# Designing an antibody Fv against a dynein light chain

The target was a dynein light chain from Neopterygii, with this sequence: MAGTGEGKKEEADYKRLHSFPLIRHTDMPEEMRVETMELCVTACEKFATNNESAAKMIKESMDKKFGSSWHVVIGEGFGFEVTHEVKNLLYMFFGGSLAVCVWKCS

The starting binder was an antibody Fv, with these heavy-chain and light-chain variable domains: VH: QVQLVQSGAEVKKPGASVKVSCKAFGYTSTFYLIHWVRQAPGQGLEWVGWIYWRNGTPRYAQKFQGRVTMTRDTSISTAYMELSRLRSDDTAVYYCARQSGLGISGLDSWGQGTMVTVSS VL: DIQMTQSPSSVSASVGDRVTIACQASQYDDIILNWYQQRPGKAPQLLIYAFSKLHSGVPSRFSGSGSGTDFTLTINSLQPEDFATYYCQQDYLGILTFGGGTKLEIK

Backbone model:
């Protein structure tokens, strides 16, 4: 059923607020891993209908906290392969199907 | 440090329900799972399900779907597991356990266990 | 269905011995494997997470290894406190399954 733009946003907000993170792969130290995961969850909740805005928030925060240059992709149904600096990759799912990948490469 | 303290032992009749509590101390983050794992006398460990602390979203093992409900009350830092339509083979020690919301860590803190006995 | 096969169900050993415990996972991809120790009358305790990483405070005589669907817990130079039951546990996309357990008894 097609809804208004507000109905679609409300459904997306509800889904993101009832989602959970599931880390698939990371080489980050424990403290960094926790901070990064929490940031990713927060960004995806805040920008439930706009993955680009969520990715921008994550990248900007990571650059500020851990130095540039960080890269972020968020979406469903894609494969990827990246070169990254050792101990600077986190790959997680959010809500079962949304992939979030965060890595540093200068 | 972090600690999980569970409610006391319960004795129930078949067909009744039981609700076990698990109070969490020393946690500052909301990004974790509270699991429930049971162990029948002399038997191994069996996963019942988890609840995600941050938003209260549960996941249940297929065996318990339809009979178990997991909730939490953030105001008193307490998680609950309720199991309905009890039968004698539900007799077990029920543990709550924390997973630091990560999918990569294991169950890194455990409660002391709650014995639930189901008998006529 | 997701299953964990753990062997042996029990083993007798002496202080100082080396012991290995095996687990076979039913899933090939998308799993995390963990190991737990349970002393008699106590709650289980995390020993190894994510295949081979030692949990904080766990002695280095414990190690985890494996590939594909076959995983091993090794205890080098057994100590008196190591006589307990050991469980492996598969985490498949948030669904947990425990092995049947291995009781390690003093010889």
């Amino acid at each position: 059923m097609a809804g208004t733009g507000e109905g679609k946003k409300e459904e997306a907000d509800y889904k993101r607020l009832h989602s959970f993170p599931l880390i698939r792969h990371t080489d980050m130290p424990e403290e960094m891993r926790v901070e990064t995961m929490e940031l990713c969850v927060t960004a995806c909740e805040k920008f439930a209908t706009n993955n680009e805005s969520a990715a921008k928030m994550i990248k900007e925060s990571m650059d500020k906290k851990f130095g540039s240059s960080w890269h972020v992709v968020i979406g469903e149904g894609f494969g990827f392969e990246v070169t990254h600096e050792v101990k600077n990759l986190l790959y997680m799912f959010f809500g079962g199907s949304l992939a979030v990948c965060v890595w540093k490469c200068s | 440090q972090v600690q999980l303290v569970q409610s006391g032992a319960e004795v129930k009749k078949p067909g009744a329900s039981v609700k076990v509590s698990c109070k969490a101390f020393g946690y500052t983050s909301t990004f974790y799972l509270i699991h429930w794992v049971r162990q029948a006398p002399g038997q191994g460990l069996e996963w019942v399900g988890w609840i995600y602390w941050r938003n209260g979203t549960p996941r249940y093992a297929q065996k318990f779907q339809g009979r178990v409900t997991m909730t939490r009350d953030t105001s008193i830092s307490t998680a609950y597991m309720e199991l309905s339509r009890l039968r004698s083979d539900d007799t077990a020690v029920y543990y709550c356990a924390r997973q630091s919301g990560l999918g990569i860590s294991g169950l890194d803190s455990w409660g002391q266990g709650t014995m639930v006995t189901v008998s006529s | 269905d997701i299953q964990m096969t753990q062997s042996p169900s029990s083993v007798s050993a002496s202080v100082g011995d080396r012991v290995t415990i095996a687990c076979q996972a039913s899933q090939y991809d998308d799993i995390i494997l963990n190991w737990y120790q349970q002393r008699p009358g106590k709650a289980p305790q995390l020993l190894i997470y994510a295949f081979s990483k030692l949990h904080s405070g766990v002695p280095s005589r414990f190690s985890g290894s494996g590939s594909g669907t076959d995983f091993t817990l090794t205890i080098n130079s057994l100590q008196p406190e190591d006589f307990a039951t050991y469980y492996c546990q598969q985490d498949y996309l948030g669904i947990l399954t425990f092995g049947g357990g291995t009781k390690l008894e003093i010889k």

Residues are numbered sequentially along each chain, not by an antibody scheme, and "light-chain" below always refers to the antibody. All structures and binding effects described here were computed, and none is an experimental finding.

The site combined a stretch from target Leu17 to Arg24, running from a helix through a loop into a strand, with a helical face from Arg33 to Glu45. In the starting model, CDR-H2 lay against the loop, CDR-H1 met the helical face, and CDR-H3 bridged strand and helix. Light-chain Asp30 formed a salt bridge with target Arg24, and light-chain Leu93 rested on target Leu22. Each design was made from the current lead, initially this Fv, and compared with it.

## CDR-H2 and CDR-H1 at the loop and helix

From what the model said, mutating heavy-chain Asn55 to Met likely diminished binding. The asparagine had hydrogen-bonded to the backbone of target Leu17 and Ser19 while lying against Leu17 and His18. Methionine kept only the packing against Leu17, and nearby heavy-chain Thr57 lost its hydrogen bond to the target His18 backbone. Exposed backbone favors polar partners, so a thioether was probably a poor substitute for an amide. The mutation was dropped.

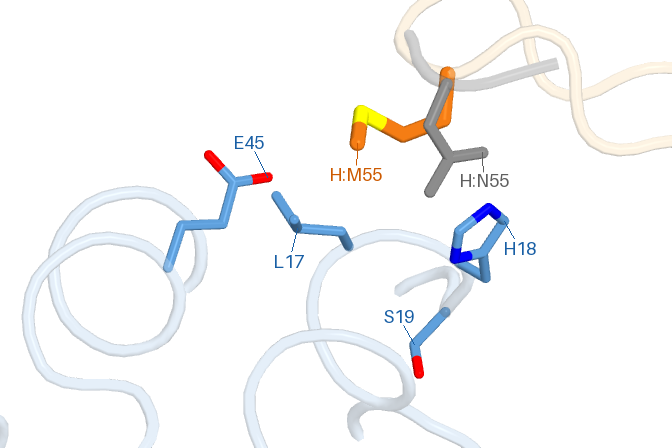
Heavy-chain Asn55 to Met, with the old side chain in gray, the new one in orange, and target Leu17, His18, Ser19 and Glu45 in blue. The close-ups each come from a single predicted structure, whose polar contacts are dashed; the text follows the consensus of the predictions, so the two can differ.

Binding was modelled for heavy-chain Phe31 to Gly, which neither clearly helped nor hurt. The ring had covered target Met37, Glu38 and Val41, whereas glycine offered a backbone hydrogen bond to Glu38. Heavy-chain Arg54 gained packing against target Val41 and a hydrogen bond to Thr42, and heavy-chain Leu102 reached target Phe20, although heavy-chain Asn55 slipped off target His18. These adjustments may have compensated for the missing ring. The current lead kept Phe31.

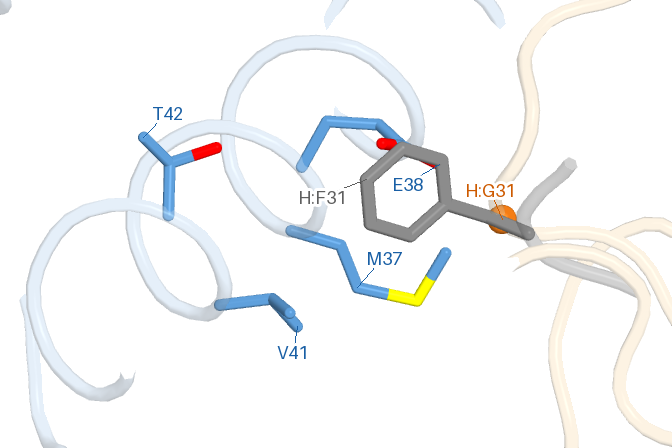
Heavy-chain Phe31 to Gly, beside target Met37, Glu38, Val41 and Thr42.

The next mutant combined heavy-chain Phe31 to Met, heavy-chain Asn55 to Trp and light-chain Leu93 to Gln; predicted binding diminished sharply. The original residues had touched the target's helical face, loop and strand, respectively. The mutant could not be placed reliably, so its contacts were unknown, and it was discarded. Given the earlier methionine result, losing Asn55 was a plausible contributor, but this design could not separate the mutations.

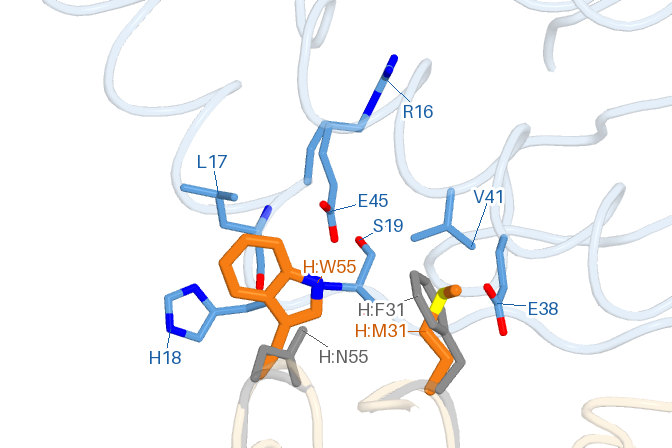
Heavy-chain Asn55 to Trp and Phe31 to Met, overlaid on the earlier design's pose, near target residues including Leu17, Ser19, Glu38 and Val41.

Basically, heavy-chain Asn55 to Phe pushed predicted binding steeply downward. This mutation alone left the model without a dependable arrangement for the complex. A phenyl ring cannot replace the amide's hydrogen bonds to the backbone of target Leu17 and Ser19, and its rigid bulk may have been harder to accommodate than flexible methionine. Asn55 stayed.

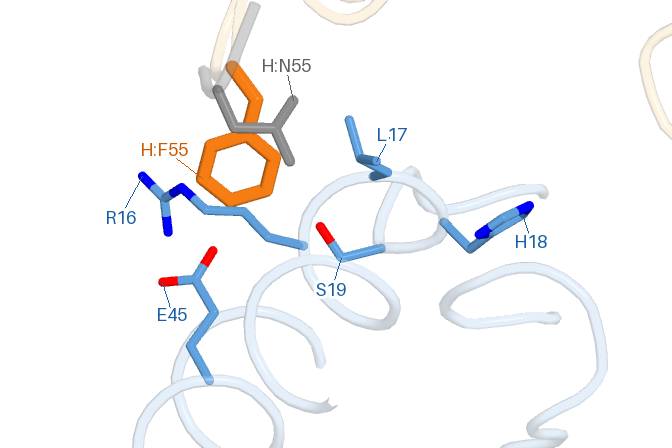
Heavy-chain Asn55 to Phe, with target Arg16, Leu17, His18, Ser19 and Glu45.

## CDR-H3 and the surrounding loops

According to the model, heavy-chain Leu102 to Thr and Gly103 to Ile, together with light-chain Lys53 to Asn, likely weakened binding greatly. Leu102 had leaned on target Met37 and shared a backbone-to-backbone hydrogen bond with Ile23. Gly103 had only brushed target Leu22 and Ile23, while Lys53 had made no consistent contact. No trustworthy pose emerged, and the design was set aside. Adjacent beta-branched residues might have reshaped CDR-H3, but no single mutation could be blamed.

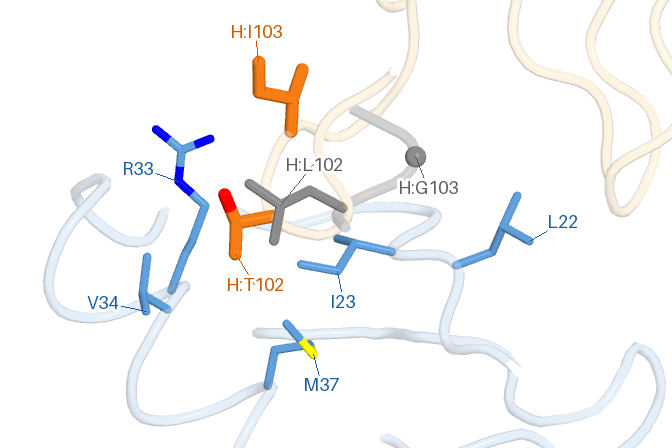
Heavy-chain Leu102 to Thr and Gly103 to Ile, with target Leu22, Ile23, Arg33, Val34 and Met37.

Binding was computed for heavy-chain Phe31 to Thr, Tyr52 to Met and Thr57 to Asn, which together hurt it severely. In the current lead, Tyr52 lay against target Phe20 and Pro21, and Thr57 hydrogen-bonded to the target His18 backbone. The mutant's placement was too uncertain to interpret. Since the Phe31 ring had been dispensable on its own, suspicion fell more on the CDR-H2 mutations, though neither was isolated. None was kept.

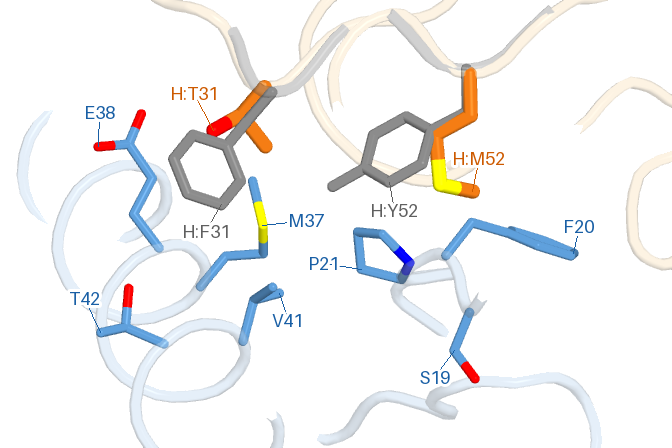
Heavy-chain Phe31 to Thr and Tyr52 to Met, superimposed on the earlier design's pose, near target residues including Phe20, Pro21, Met37 and Val41.

Another mutant carried heavy-chain Phe31 to Tyr, heavy-chain Gly103 to Phe and light-chain Gly94 to Trp; expected binding fell far below that of the current lead. Both glycines had grazed target Leu22, and Phe31 had sat on the helical face. Glycine fits tight spaces and permits unusual backbone angles, so large rings may have crowded or distorted the loops. Without a reliable pose, that remained conjecture, and the design was dropped.

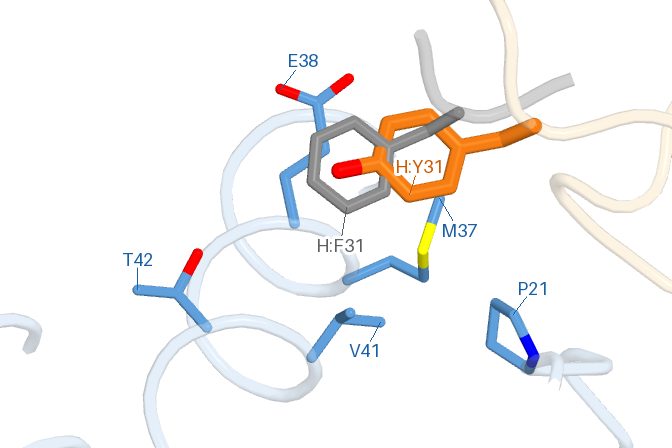
Heavy-chain Phe31 to Tyr, with target Pro21, Met37, Glu38, Val41 and Thr42.

Taken together, heavy-chain Asn55 to Thr, Gly101 to Tyr and Leu102 to Asp pushed modelled binding far downward. Gly101 had lacked a stable contact, but the other mutations removed the amide that bound the target backbone and put a charge where leucine had met hydrophobic target Met37. Either could have been costly. The model settled on no convincing complex, leaving the tyrosine's effect unknown, and the current lead stood.

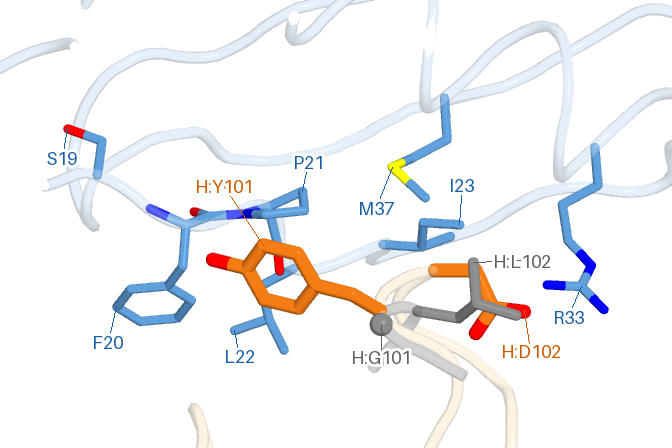
Heavy-chain Leu102 to Asp and Gly101 to Tyr, overlaid on the earlier design's pose, with target Ser19 through Ile23, Arg33 and Met37.

From the model's output, heavy-chain Tyr52 to Leu, Arg54 to Thr and Leu102 to Tyr likely diminished binding by a wide margin. Arg54 had formed a salt bridge with target Glu45, which short, neutral threonine could not reproduce. The design also gave up the Tyr52 ring against target Phe20 and Pro21 and enlarged the side chain beside target Met37. Its pose was unresolved, so the loss could not be apportioned, and it went no further.

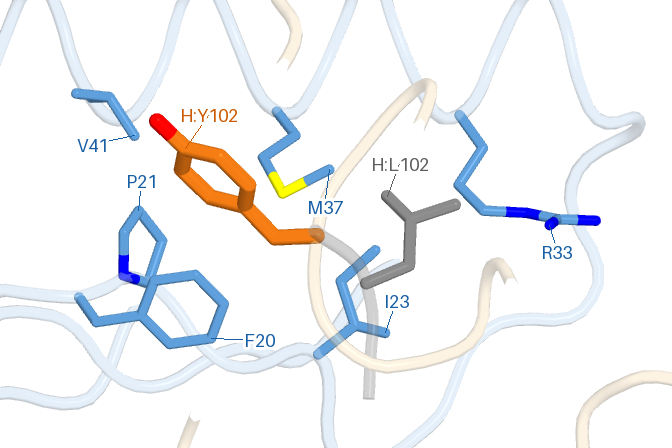
Heavy-chain Leu102 to Tyr, with target Phe20, Pro21, Ile23, Arg33, Met37 and Val41.

## CDR-H3 between strand and helix

Binding was predicted for heavy-chain Leu102 to Phe, which left it about the same. Phenylalanine preserved both the backbone hydrogen bond with target Ile23 and the packing against Met37, and it also reached Pro21. The position apparently had room for a ring, but the extra contact brought no clear benefit. The current lead was unchanged.

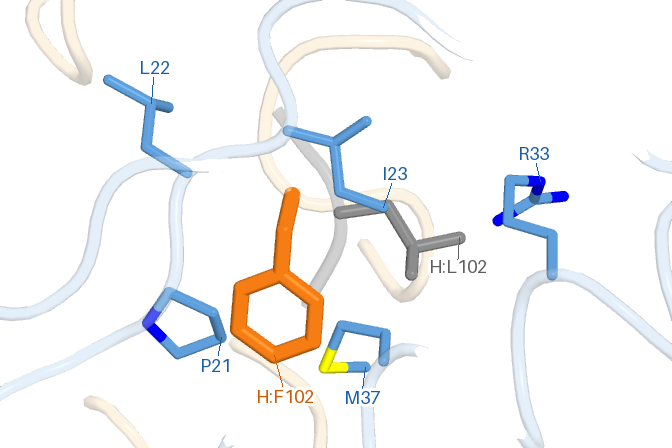
Heavy-chain Leu102 to Phe, beside target Pro21, Leu22, Ile23, Arg33 and Met37.

In the mutant with heavy-chain Gly101 to Leu, predicted target binding was enhanced. Where glycine had made no lasting contact, leucine lightly touched target Phe20, Pro21, Leu22, Ile23 and Met37. Elsewhere, heavy-chain Phe31 gained packing against target Pro21, heavy-chain Thr57 settled against target His18, and heavy-chain Arg54 added a salt bridge with target Glu38.

In exchange, hydrogen bonds were lost between heavy-chain Ser29 and target Glu38 and between heavy-chain Leu102 and target Ile23, as was the packing of heavy-chain Asn55 against target His18. The gain may have come from placing a nonpolar side chain over a hydrophobic patch, from the wider rearrangement, or both. This design became the current lead.

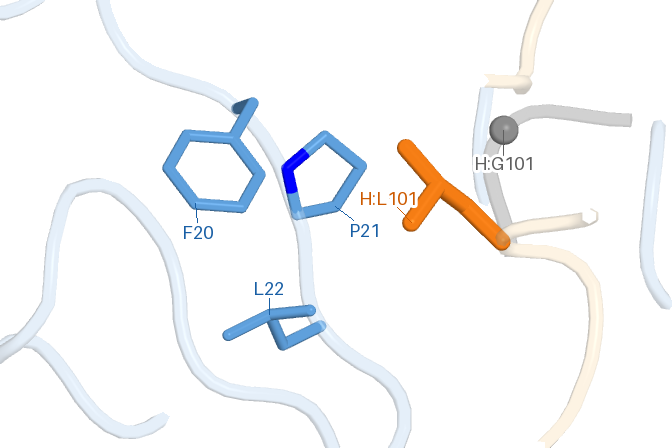
Heavy-chain Gly101 to Leu, beside target Phe20, Pro21 and Leu22.

Basically, heavy-chain Gly103 to Arg pushed predicted binding neither up nor down. Glycine had skimmed target Ile23 and Arg33, and arginine made only a glancing contact with Arg33. A long, charged side chain was apparently tolerated because this position engaged the target so little. The current lead remained in place.

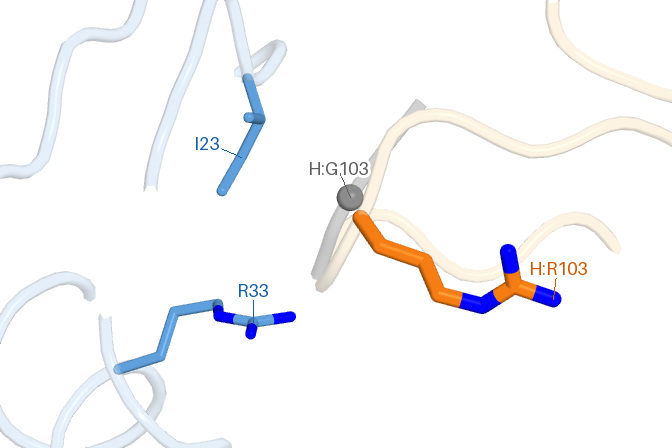
Heavy-chain Gly103 to Arg, near target Ile23 and Arg33.

## CDR-H2 and CDR-H3 across the site

By the model's account, heavy-chain Thr57 to Gly, Pro58 to Thr and Leu102 to Thr likely reduced binding greatly. Thr57 had rested against target His18, whereas glycine merely brushed Leu17. Position 58 went from no regular contact to a faint touch on target His18, and heavy-chain Arg54 lost its salt bridge with target Glu38.

In the current lead, Leu102 used its backbone to hydrogen-bond with target Arg33 and packed against Val34. Threonine retained both interactions and added target Met37. The contacts therefore pointed tentatively to CDR-H2, where gaining a glycine and losing a proline could have loosened the loop. The design was rejected.

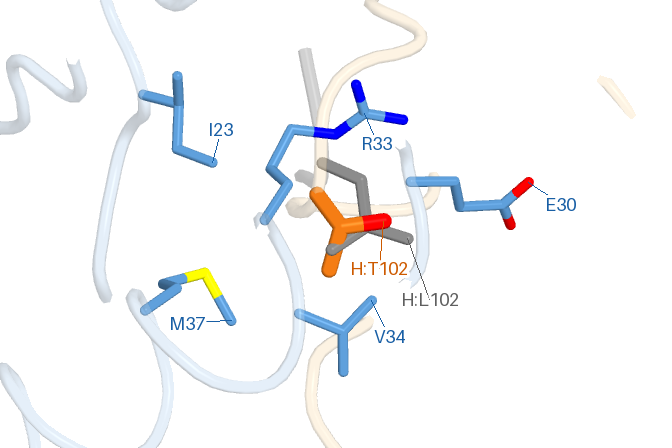
Heavy-chain Leu102 to Thr, with target Ile23, Glu30, Arg33, Val34 and Met37.

Binding was modelled for heavy-chain Ser100 to Asp, Leu102 to Thr and Gly103 to Arg, which together helped it. Thr102 again kept the backbone hydrogen bond to target Arg33 and extended its packing from Val34 to Met37. Position 100 had no persistent contact before or after, and position 103 still only grazed target Ile23 and Arg33. New packing appeared between heavy-chain Arg59 and target Phe20, heavy-chain Leu101 and target Pro21, and heavy-chain Ile104 and target Ile23.

Meanwhile, heavy-chain Phe31 left target Pro21, and heavy-chain Arg54 lost its bridge to target Glu38, suggesting that this bridge was dispensable. CDR-H3 may have seated better overall. Arg103 alone had been neutral, but the benefit could not be assigned to any one mutation. All three were carried into the new current lead.

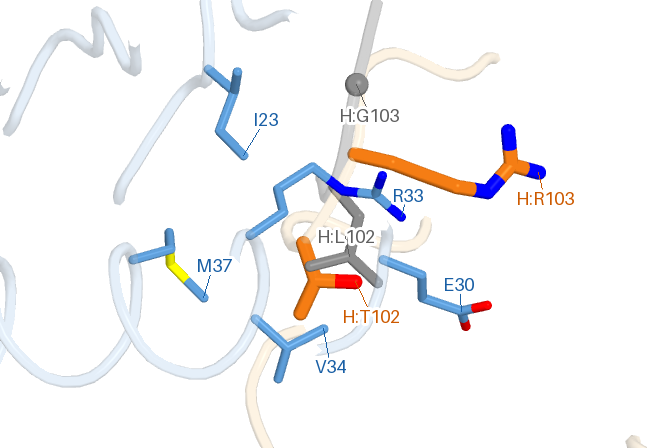
Heavy-chain Leu102 to Thr and Gly103 to Arg, with target Ile23, Glu30, Arg33, Val34 and Met37.

The next mutant changed only heavy-chain Pro58 to Thr; predicted binding was roughly preserved. Neither residue held a steady contact with the target. Heavy-chain Thr57 regained its hydrogen bond to the target His18 backbone, while heavy-chain Arg59 lost contact with target Phe20, perhaps an even trade. This made Thr57 to Gly the likelier cause of the earlier large loss, although the backgrounds differed. Pro58 was retained.

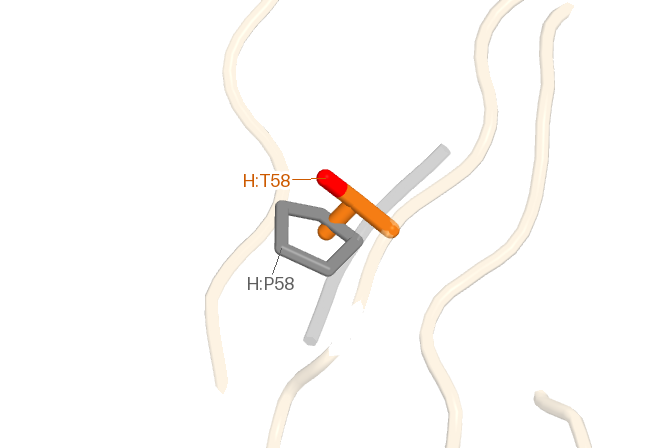
Heavy-chain Pro58 to Thr, with no target residue near enough to be drawn.

Put simply, heavy-chain Tyr52 to Leu pushed computed binding downward. Tyrosine had spanned target Ser19, Phe20 and Pro21, but leucine reached only Phe20. Heavy-chain Phe31 picked up target Pro21 without making up the difference. A broad, flat ring probably covered this loop better than a branched aliphatic side chain could, and Tyr52 stayed.

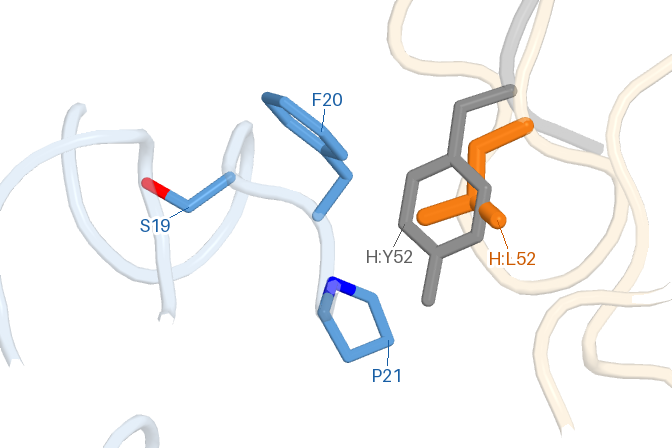
Heavy-chain Tyr52 to Leu, beside target Ser19, Phe20 and Pro21.

## The whole interface

The best design carried heavy-chain Ser100 to Asp, Gly101 to Leu, Leu102 to Thr and Gly103 to Arg. It was predicted to bind far better than the starting Fv, and its interface was modelled with confidence.

Its sequence was: VH: QVQLVQSGAEVKKPGASVKVSCKAFGYTSTFYLIHWVRQAPGQGLEWVGWIYWRNGTPRYAQKFQGRVTMTRDTSISTAYMELSRLRSDDTAVYYCARQDLTRISGLDSWGQGTMVTVSS VL: DIQMTQSPSSVSASVGDRVTIACQASQYDDIILNWYQQRPGKAPQLLIYAFSKLHSGVPSRFSGSGSGTDFTLTINSLQPEDFATYYCQQDYLGILTFGGGTKLEIK

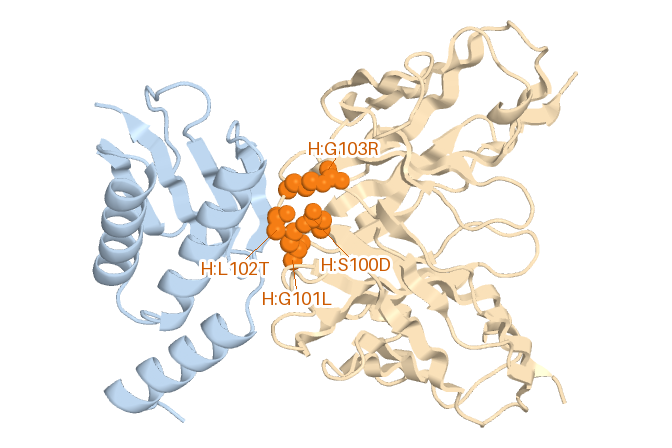
The whole final complex, with the target in pale blue, the binder in pale orange, and side chains that differ from the start as orange spheres.

Along target Leu17 to Pro21, the predictions favored keeping CDR-H2's chemistry: a small amide at heavy-chain 55 to bond with exposed backbone, and an aromatic ring at heavy-chain 52 to cover the loop. Keeping heavy-chain Thr57 against target His18, and positively charged heavy-chain Arg54 opposite target Glu45, also looked prudent, although both were changed only in combinations. Heavy-chain Trp50 and Arg59 flanked target Phe20 but were never mutated.

In CDR-H3, the predictions favored hydrophobic leucine at 101 beside target Pro21, followed by Asp100, Thr102 and Arg103 as a set, with the threonine against target Val34 and Met37. Nonpolar heavy-chain Ile104 met target Ile23 and Arg24, and light-chain Leu93 met target Phe93, though neither contribution was isolated. Heavy-chain Phe31 covered the helical face, yet its ring had been expendable in the starting Fv.

The clearest things to avoid were hydrophobic replacements for heavy-chain Asn55 and trading the Tyr52 ring for leucine. Every combination that altered heavy-chain 52, 54, 55 or 57 was also predicted to bind far worse, so the models favored preserving those CDR-H2 contacts while adjusting CDR-H3.